# Antibody Fv variants against sulfur carrier protein ThiS

Target, ThiS: MESQPEHTVWVNGTATSSGPGMSVAELVREMSDRQTGIAVAVNQSVLTRDEWAATILTAGDRVEIVGAVQGG

Starting Fv, with VH and VL each numbered sequentially: VH: QVQLVQSGAEVKKPGSSVKVSCKSSGGTLAKKVVSWVRQAPGQGLDWMGGILDLFEIEAYAQKFQGRVTISADIFSNTAYMELNSLTSEDTAVYFCARRSPLPGLQENIVWGQGTTVTVSS VL: QSALTQPPAVSGTPGQRVTISCSGSDSKFEKLYVNWYQQFPGTAPKLLIYSNDKRPSVVPDRFSGSKSGTSASLAISGLQSEDEAEYYCAAWDYNIFTDVFGGGTQLTVL

The predicted pose of the binder on its target:
């Protein structure tokens, strides 16, 4: 049976390596020290915070993190 | 069909405040950005700030920072913009707009009709 | 000053093709989507082009958009007197939750 290698996902248009079974919650933790003041969408569907831990990334997923960079 | 209806025109004295409302019908403000943009007579469009209330995101243009407060009430499906310490330079038409928070998905942007605020003594 | 630069005015005659430029001063503009708005006096802006080159179904196909690097362009072919309006380019920077507008271009149809 095939084993899944690390996935390539797109975060704000940038190719990013993710491990097998990585959740959106884990991705946010790696990409930001902040858990508030941001919104996350996967494949153009905006997730509520309750959905982050339950949403598992798969190869080719497009993740958009709104408000990821603080101005100034 | 989504519509944004703004509160009526206001005449204000310098030093006072104005609060403009923007009520959405035919579509929810949940998961949508509400932007506030003003236009002084003969001038261009001037972004003031925006809110994505469900996710606790708000941002303000630097020139308005400290004078403007943008808020939303998801239950009444209404957004608000309050501008304090008014001067005659704040005389403008104030627009709200409802849009996607995501890049490239702006086809369904909706604008309010505009609210004229006149600041004179 | 605006991070997006537009000429303050352009003009043309009926039937001509005119273009309106929009130049970003920051290299981040290369990765942002450009929208174009048409505005008649006394009215709210109307979306004309989104995502650099896409047109809402209600907008006539003589309006088109393009973008290369940090420069975007709106083209109007078959110019008509009803096209006389102010035109704005804009970019939504979702990373910093900020909307940027160009200074606007007044189109006059002679």
């Amino acid at each position: 049976m095939e084993s899944q290698p690390e996935h390539t996902v797109w975060v704000n248009g940038t190719a990013t390596s993710s491990g097998p079974g990585m959740s959106v919650a884990e991705l946010v933790r790696e990409m930001s020290d902040r858990q508030t003041g941001i919104a996350v969408a996967v494949n153009q569907s905006v997730l509520t915070r309750d959905e982050w831990a339950a949403t598992i990334l798969t190869a080719g997923d497009r993740v958009e993190i709104v408000g990821a960079v603080q101005g100034g | 069909q989504v519509q944004l209806v703004q509160s009526g025109a206001e005449v204000k004295k310098p030093g006072s405040s104005v609060k403009v409302s923007c009520k959405s019908s035919g579509g929810t403000l949940a998961k949508k950005v509400v932007s506030w943009v003003r236009q002084a007579p003969g001038q261009g469009l001037d972004w003031m700030g925006g809110i994505l209330d469900l996710f606790e995101i708000e941002a303000y243009a630097q020139k308005f920072q400290g004078r403007v407060t943008i808020s939303a009430d998801i239950f009444s499906n209404t957004a608000y913009m309050e501008l304090n310490s008014l001067t005659s330079e704040d005389t403008a038409v104030y627009f709200c707009a409802r849009r996607s928070p995501l890049p490239g998905l702006q086809e369904n942007i909706v604008w309010g009709q505009g609210t004229t605020v006149t600041v004179s003594s | 000053q605006s991070a997006l630069t537009q000429p303050p005015a352009v003009s043309g005659t009926p039937g001509q093709r005119v273009t309106i430029s929009c130049s970003g001063s920051d290299s981040k503009f290369e990765k942002l989507y450009v929208n174009w708005y048409q505005q008649f006096p006394g009215t709210a802006p109307k979306l004309l082009i989104y995502s650099n080159d896409k047109r809402p179904s209600v907008v006539p196909d003589r309006f088109s958009g393009s973008k290369s690097g940090t420069s975007a362009s709106l083209a109007i072919s078959g110019l008509q007197s009803e096209d006389e309006a102010e035109y704005y380019c804009a970019a939504w920077d979702y990373n910093i939750f900020t909307d940027v507008f160009g200074g606007g271009t007044q189109l006059t149809v002679l």

All structures and binding effects described here were computed rather than measured.

## 1. VH p.Leu102Pro / VL p.Asn95Ile

VH Leu102 in CDR-H3 packed against target Ala41, Gln44, Val46 and Glu64. VL Asn95 in CDR-L3 hydrogen-bonded to target Asn12 and paired its backbone with Ala68 and Val69. With both edits introduced, the predicted verdict for binding was impairment, and the starting design remained the running best. No reliable pose emerged. Proline may have distorted CDR-H3, or branched isoleucine may have fitted poorly beside Asn12.

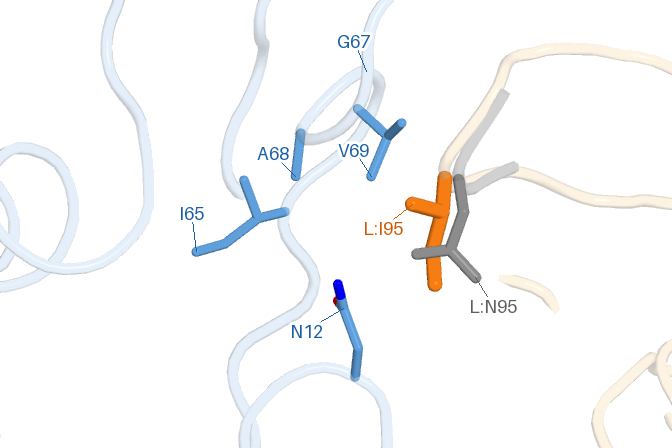
VL p.Asn95Ile near target Asn12, Ala68 and Val69, with the old side chain gray, the new one orange and target residues blue. Throughout, dashed lines are the polar contacts of just the one model drawn; only those that persist from model to model count as bonds in the text.

## 2. VH p.Pro101Gly/p.Leu102Ile

VH Pro101 rested on target strand residue Val66, while VH Leu102 covered the patch around Ala41. The pair's predicted affinity trailed that of the running best by a wide margin. The model could not place the variant with confidence. Glycine probably loosened the loop and isoleucine may have altered the fit, but their effects could not be separated.

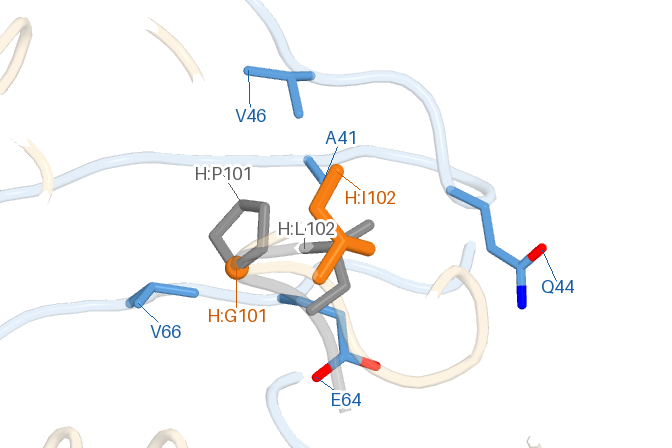
VH p.Pro101Gly/p.Leu102Ile with target Ala41, Gln44, Val46, Glu64 and Val66.

## 3. VH p.Leu52Tyr/p.Pro103Phe

VH Leu52 in CDR-H2 only grazed target Ala39, and VH Pro103 lay against Glu64. Predicted binding after these edits was far worse than that of the running best. Docking was uncertain, perhaps because one or both aromatic rings needed more room than was available.

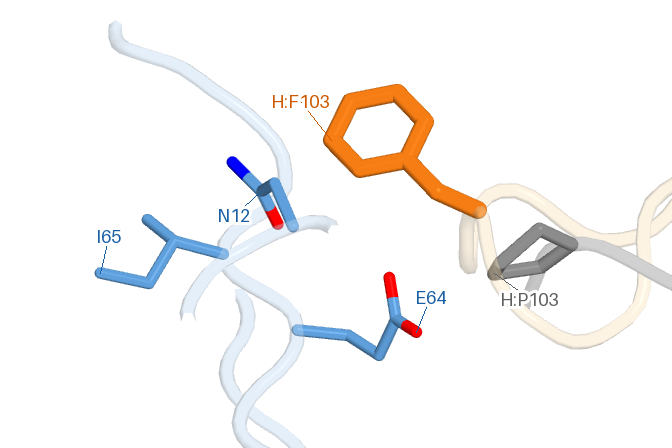
VH p.Pro103Phe with target Asn12, Glu64 and Ile65.

## 4. VL p.Tyr94His/p.Asn95Met

VL Tyr94 packed against target Asn12, Glu64, Ile65 and Val66, hydrogen-bonded to Glu64 and paired its backbone with Gly67. VL Asn95 hydrogen-bonded to Asn12. With these edits in place, the binder was predicted to outperform the running best, and both were carried forward.

VL His94 hydrogen-bonded to both Asn12 and Glu64 while still touching Val66. VL Met95 packed against Asn12, and the backbone bonds to Gly67, Ala68 and Val69 survived. Histidine seemed to take over the polar role, leaving flexible methionine to add packing, although neither edit was tested alone.

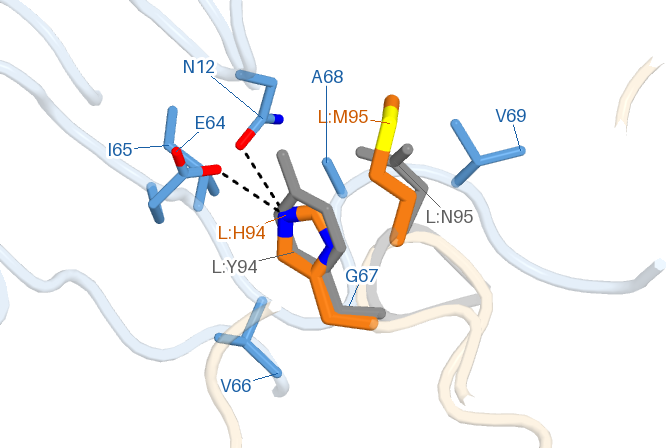
VL p.Tyr94His/p.Asn95Met with target Asn12, Glu64, Val66 and Gly67 to Val69.

## 5. VH p.Pro101Gly / VL p.Phe97Asp

VH Pro101 and VL Phe97 both packed against target Val66. The model suggested that these edits greatly hindered recognition of the target, and it found no dependable pose. Removing the proline ring while bringing a carboxylate near the valine probably stripped away its nonpolar cover.

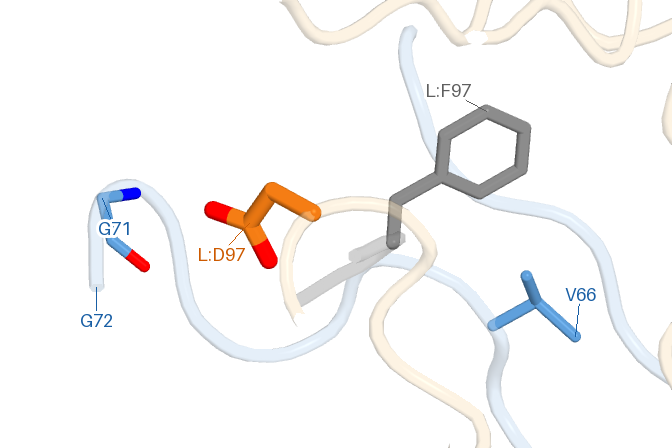
VL p.Phe97Asp, laid onto the earlier design's pose, with target Val66, Gly71 and Gly72.

## 6. VH p.Lys31Val/p.Ile57His

VH Lys31 in CDR-H1 touched target Val46 and hydrogen-bonded to its backbone. VH Ile57 in CDR-H2 lay across Gly37, Ile38, Ala39 and Val66. The computed verdict on introducing both edits was severe impairment. The binding orientation was unresolved. Valine lacks lysine's side-chain donor, and polar histidine may have suited that nonpolar surface poorly.

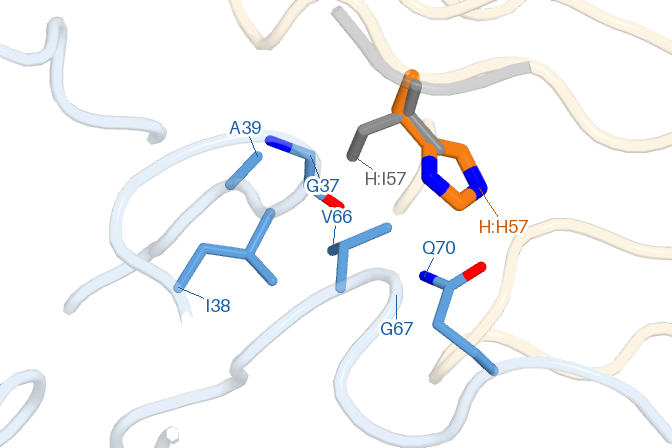
VH p.Ile57His, laid onto the earlier design's pose, with target Gly37, Ile38, Ala39 and Val66.

## 7. VH p.Leu52Arg/p.Leu102Phe

VH Leu52 brushed target Ala39, and VH Leu102 packed against Ala41, Gln44 and Glu64. The affinity expected from these edits fell far short of the running best's. No convincing complex formed. Both replacements were larger, so crowding was a plausible cause, as was placing arginine's charge near a nonpolar surface.

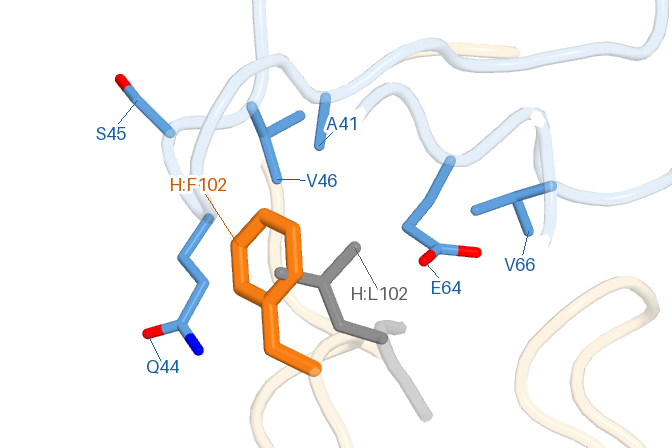
VH p.Leu102Phe, laid onto the earlier design's pose, with target Ala41, Gln44, Val46 and Glu64.

## 8. VH p.Gln106Met

VH Gln106 in CDR-H3 had no persistent contact with the target. Modelled binding after the edit was about on par with that of the running best, so glutamine stayed. Methionine made no steady contact either, suggesting that this side chain lay outside the working interface.

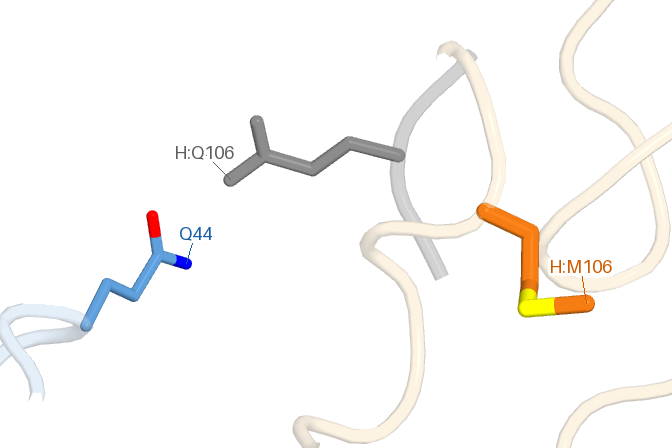
VH p.Gln106Met with target Gln44.

## 9. VH p.Phe55Tyr/p.Pro103Lys

VH Phe55 in CDR-H2 packed against target Ala39, Val46, Leu47 and Thr48, with a backbone bond to Gly37. VH Pro103 rested on Glu64. With both edits in place, the binder roughly matched the running best in the prediction, and neither was kept.

VH Tyr55 gained a hydrogen bond to the Leu47 backbone but lost Gly37 and Thr48. VH Lys103 bonded to Glu64 through its backbone, without a salt bridge. Elsewhere, VH Lys31 stopped packing against Val46, and VL His94 lost its bond to Glu64. Gains and losses apparently cancelled.

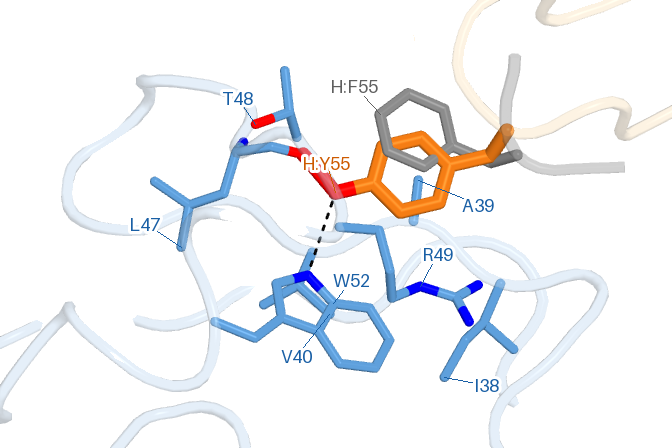
VH p.Phe55Tyr with target Ala39, Leu47, Thr48 and Arg49.

## 10. VH p.Pro101Asn

VH Pro101 sat against target Val66. The model suggested that this single edit strongly hindered recognition, leaving no trustworthy pose. The proline itself therefore appeared important, probably because it both constrained CDR-H3 and gave the valine a nonpolar partner.

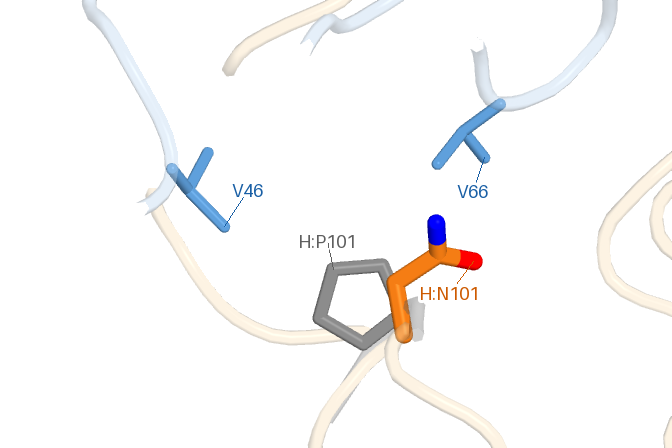
VH p.Pro101Asn, laid onto the earlier design's pose, with target Val46 and Val66.

## 11. VH p.Leu52Thr

VH Leu52 made only marginal contact with target Ala39. When threonine was introduced, the predicted verdict was a large impairment. The variant could not be docked reliably, and the slight original contact did not explain why. Since variants with larger residues here had also fared badly, leucine may have supported the shape of CDR-H2.

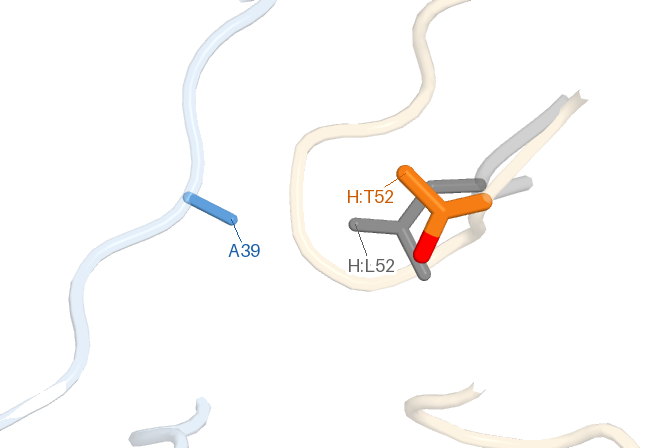
VH p.Leu52Thr, laid onto the earlier design's pose, with target Ala39.

## 12. VH p.Phe55Val / VL p.Phe97Tyr

VH Phe55 covered target Ala39 and Val46 to Thr48, while VL Phe97 touched Val66. The computed affinity of this variant lagged far behind that of the running best. Its placement was uncertain. Valine was probably too small to span the surface covered by an aromatic ring, though the added hydroxyl at VL 97 could also have contributed.

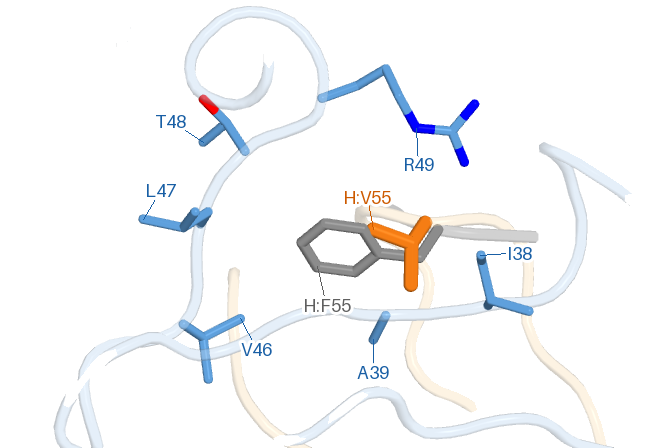
VH p.Phe55Val with target Ala39, Val46, Leu47 and Thr48.

## 13. VH p.Glu56Asp/p.Pro101Ile

VH Glu56 in CDR-H2 skimmed target loop residues Thr36 and Gly37, and VH Pro101 packed against Val66. Predicted binding after these edits was worse than that of the running best.

VH Asp56 formed a salt bridge with Arg49 in a target helix, and VH Ile101 still touched Val66. However, VH Ile57 lost Val66, VH Pro103 lost Glu64, and VL His94 lost its bond to Asn12. Isoleucine may have preserved the local contact without holding the neighbouring loops as proline did.

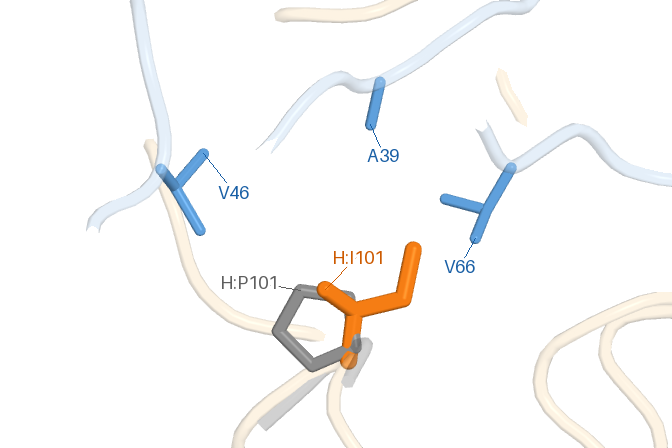
VH p.Pro101Ile with target Ala39, Val46 and Val66.

## 14. VH p.Pro101Leu/p.Leu102Lys

VH Pro101 met target Val66, and VH Leu102 met Ala41, Gln44 and Glu64. With these edits in place, the binder was predicted to underperform the running best by far. No credible pose was obtained. Any attraction between lysine and Glu64 apparently could not offset losing the proline's constraint and the leucine's fit.

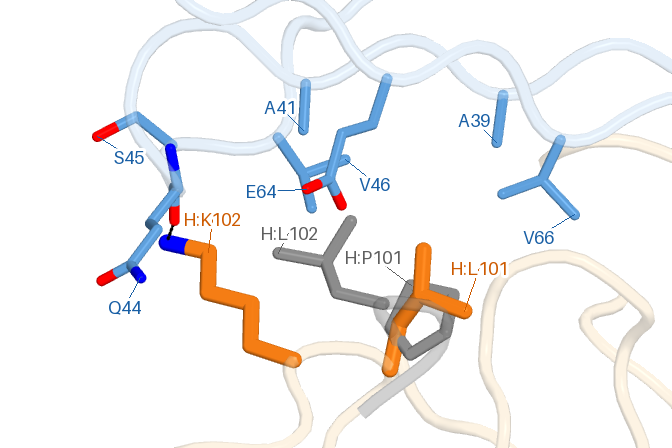
VH p.Pro101Leu/p.Leu102Lys with target Ala41, Gln44, Val46, Glu64 and Val66.

## 15. VH p.Phe55Trp/p.Gly104Leu

VH Phe55 lay over target Ala39 and Val46 to Thr48, with its backbone bonded to Gly37. VH Gly104 in CDR-H3 had no lasting contact. The model suggested that these edits enhanced recognition, and the variant became the running best.

VH Trp55 extended the packing to Ile38 and hydrogen-bonded to the Leu47 backbone, while its own backbone bonded to Arg49 instead of Gly37. VH Leu104 just reached Gln44. The predicted gain came despite VH Lys31 losing Val46 and VH Pro103 losing Glu64. The broad indole, with its hydrogen-bond donor, offered a plausible explanation, but its effect was not isolated.

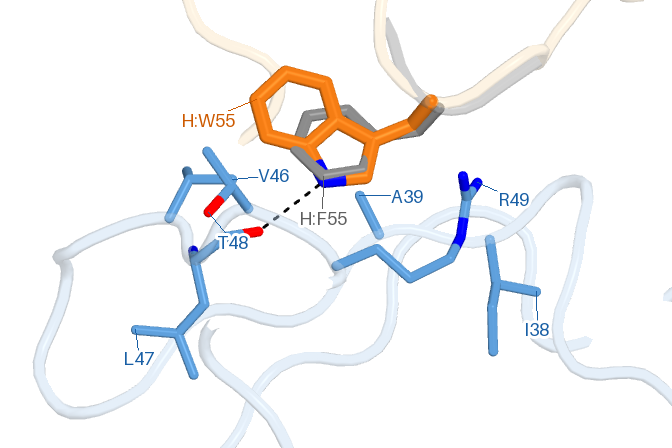
VH p.Phe55Trp with target Ile38, Ala39 and Val46 to Arg49.

## 16. VH p.Leu105Gln

VH Leu105 in CDR-H3 was by then in only faint contact with target loop residue Gln44. With glutamine introduced, the predicted verdict was improvement, and the edit joined the running best. VH Gln105 hydrogen-bonded to the Gln44 backbone. An amide probably suited this polar edge better than a leucine with little to pack against.

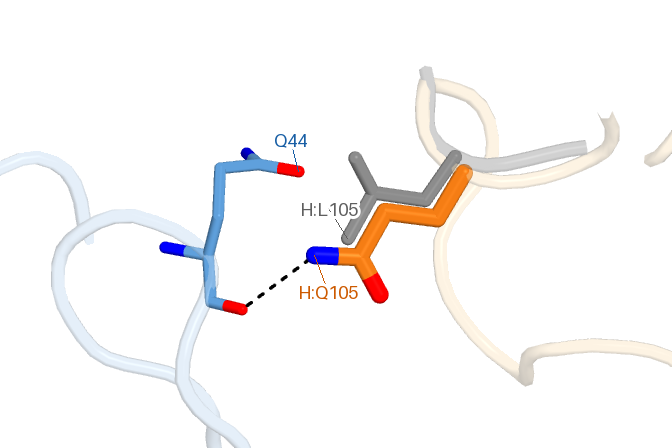
VH p.Leu105Gln with target Gln44.

## 17. VH p.Ile57Val/p.Pro101Leu

VH Ile57 packed against target Gly37, Ile38 and Val66, and VH Pro101 also touched Val66. The predicted affinity conferred by these edits trailed that of the running best.

The shorter VH Val57 no longer reached Val66, while VH Leu101 touched both Val46 and Val66. VL His94 lost its Asn12 bond, its Val66 packing and its backbone bond to Gly67. As in variant 13, changing the residues around Val66 seemed to unsettle CDR-L3.

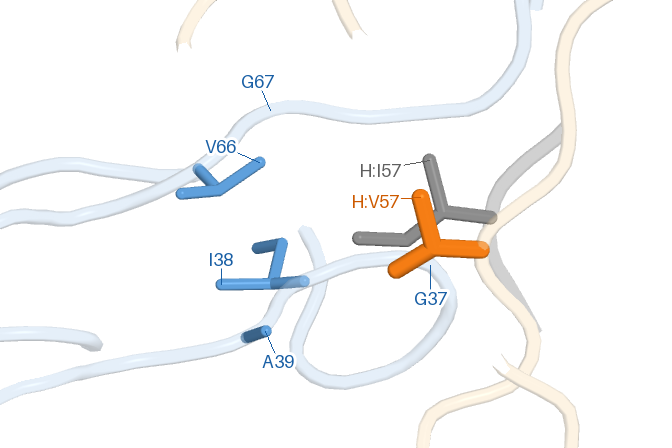
VH p.Ile57Val with target Gly37, Ile38, Ala39 and Val66.

## 18. VH p.Glu56Asp / VL p.Ile96Leu

VH Glu56 lightly touched target Thr36, Gly37 and Arg49, and VL Ile96 in CDR-L3 packed against Val69. Expected binding after these edits was about level with that of the running best, so neither was retained.

VH Asp56 again formed a salt bridge with Arg49, and VL Leu96 kept the Val69 contact. The bridge may have been too exposed to solvent to add much. This result also pointed to VH p.Pro101Ile as the likelier liability in variant 13.

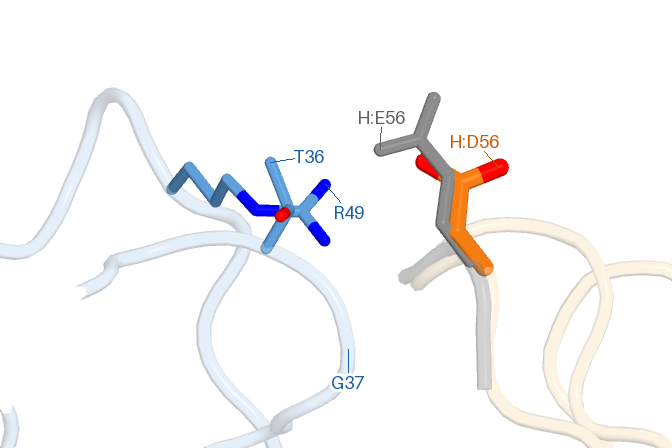
VH p.Glu56Asp with target Thr36, Gly37 and Arg49.

## The overall best design

Variant 16 was the overall best, combining VH p.Phe55Trp/p.Gly104Leu/p.Leu105Gln with VL p.Tyr94His/p.Asn95Met. It was predicted to bind far better than the starting design, with moderate confidence in the modelled interface.

Final Fv: VH: QVQLVQSGAEVKKPGSSVKVSCKSSGGTLAKKVVSWVRQAPGQGLDWMGGILDLWEIEAYAQKFQGRVTISADIFSNTAYMELNSLTSEDTAVYFCARRSPLPLQQENIVWGQGTTVTVSS VL: QSALTQPPAVSGTPGQRVTISCSGSDSKFEKLYVNWYQQFPGTAPKLLIYSNDKRPSVVPDRFSGSKSGTSASLAISGLQSEDEAEYYCAAWDHMIFTDVFGGGTQLTVL

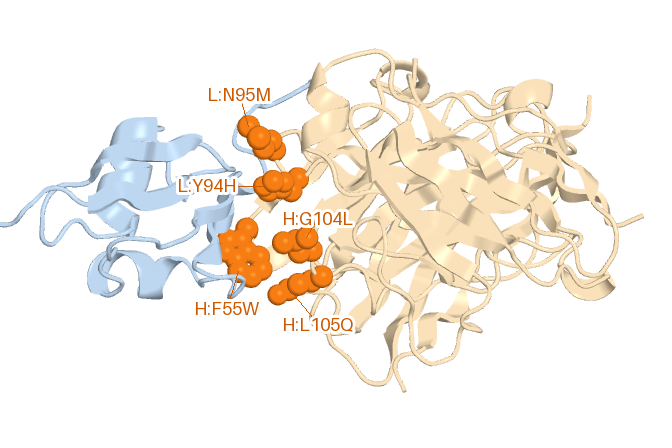
The whole final complex, with the target pale blue, the binder pale orange and side chains that differ from the start as orange spheres.

## What the predictions favored against ThiS

The predictions favored nonpolar cover over the target's strands, bordered by hydrogen bonds to its loops. Target Val66 was central, meeting VH Ile57, VH Pro101, VL His94 and VL Phe97. A large aromatic at VH 55, tryptophan in the best design, covered Ile38, Ala39 and Val46 to Thr48. VH Leu102 covered Ala41, Gln44 and Val46.

At the edges, the models favored a hydrogen-bonding side chain at VH 105 for the Gln44 backbone, with VH Leu104 packing alongside. VL His94 engaged Asn12 and Glu64, paired with flexible, nonpolar VL Met95. Their backbones bonded to target Gly67 through Val69, and either isoleucine or leucine at VL 96 could meet Val69.

The clearest changes to avoid were replacements of VH Pro101 and VH Leu52: every such variant fared worse in the predictions, including a single edit at each. Paired edits also argued, less directly, against replacing VH Leu102, VH Ile57 or VL Phe97, or shrinking VH 55. Neither a salt bridge to target Arg49 nor methionine at VH 106 brought an evident predicted gain.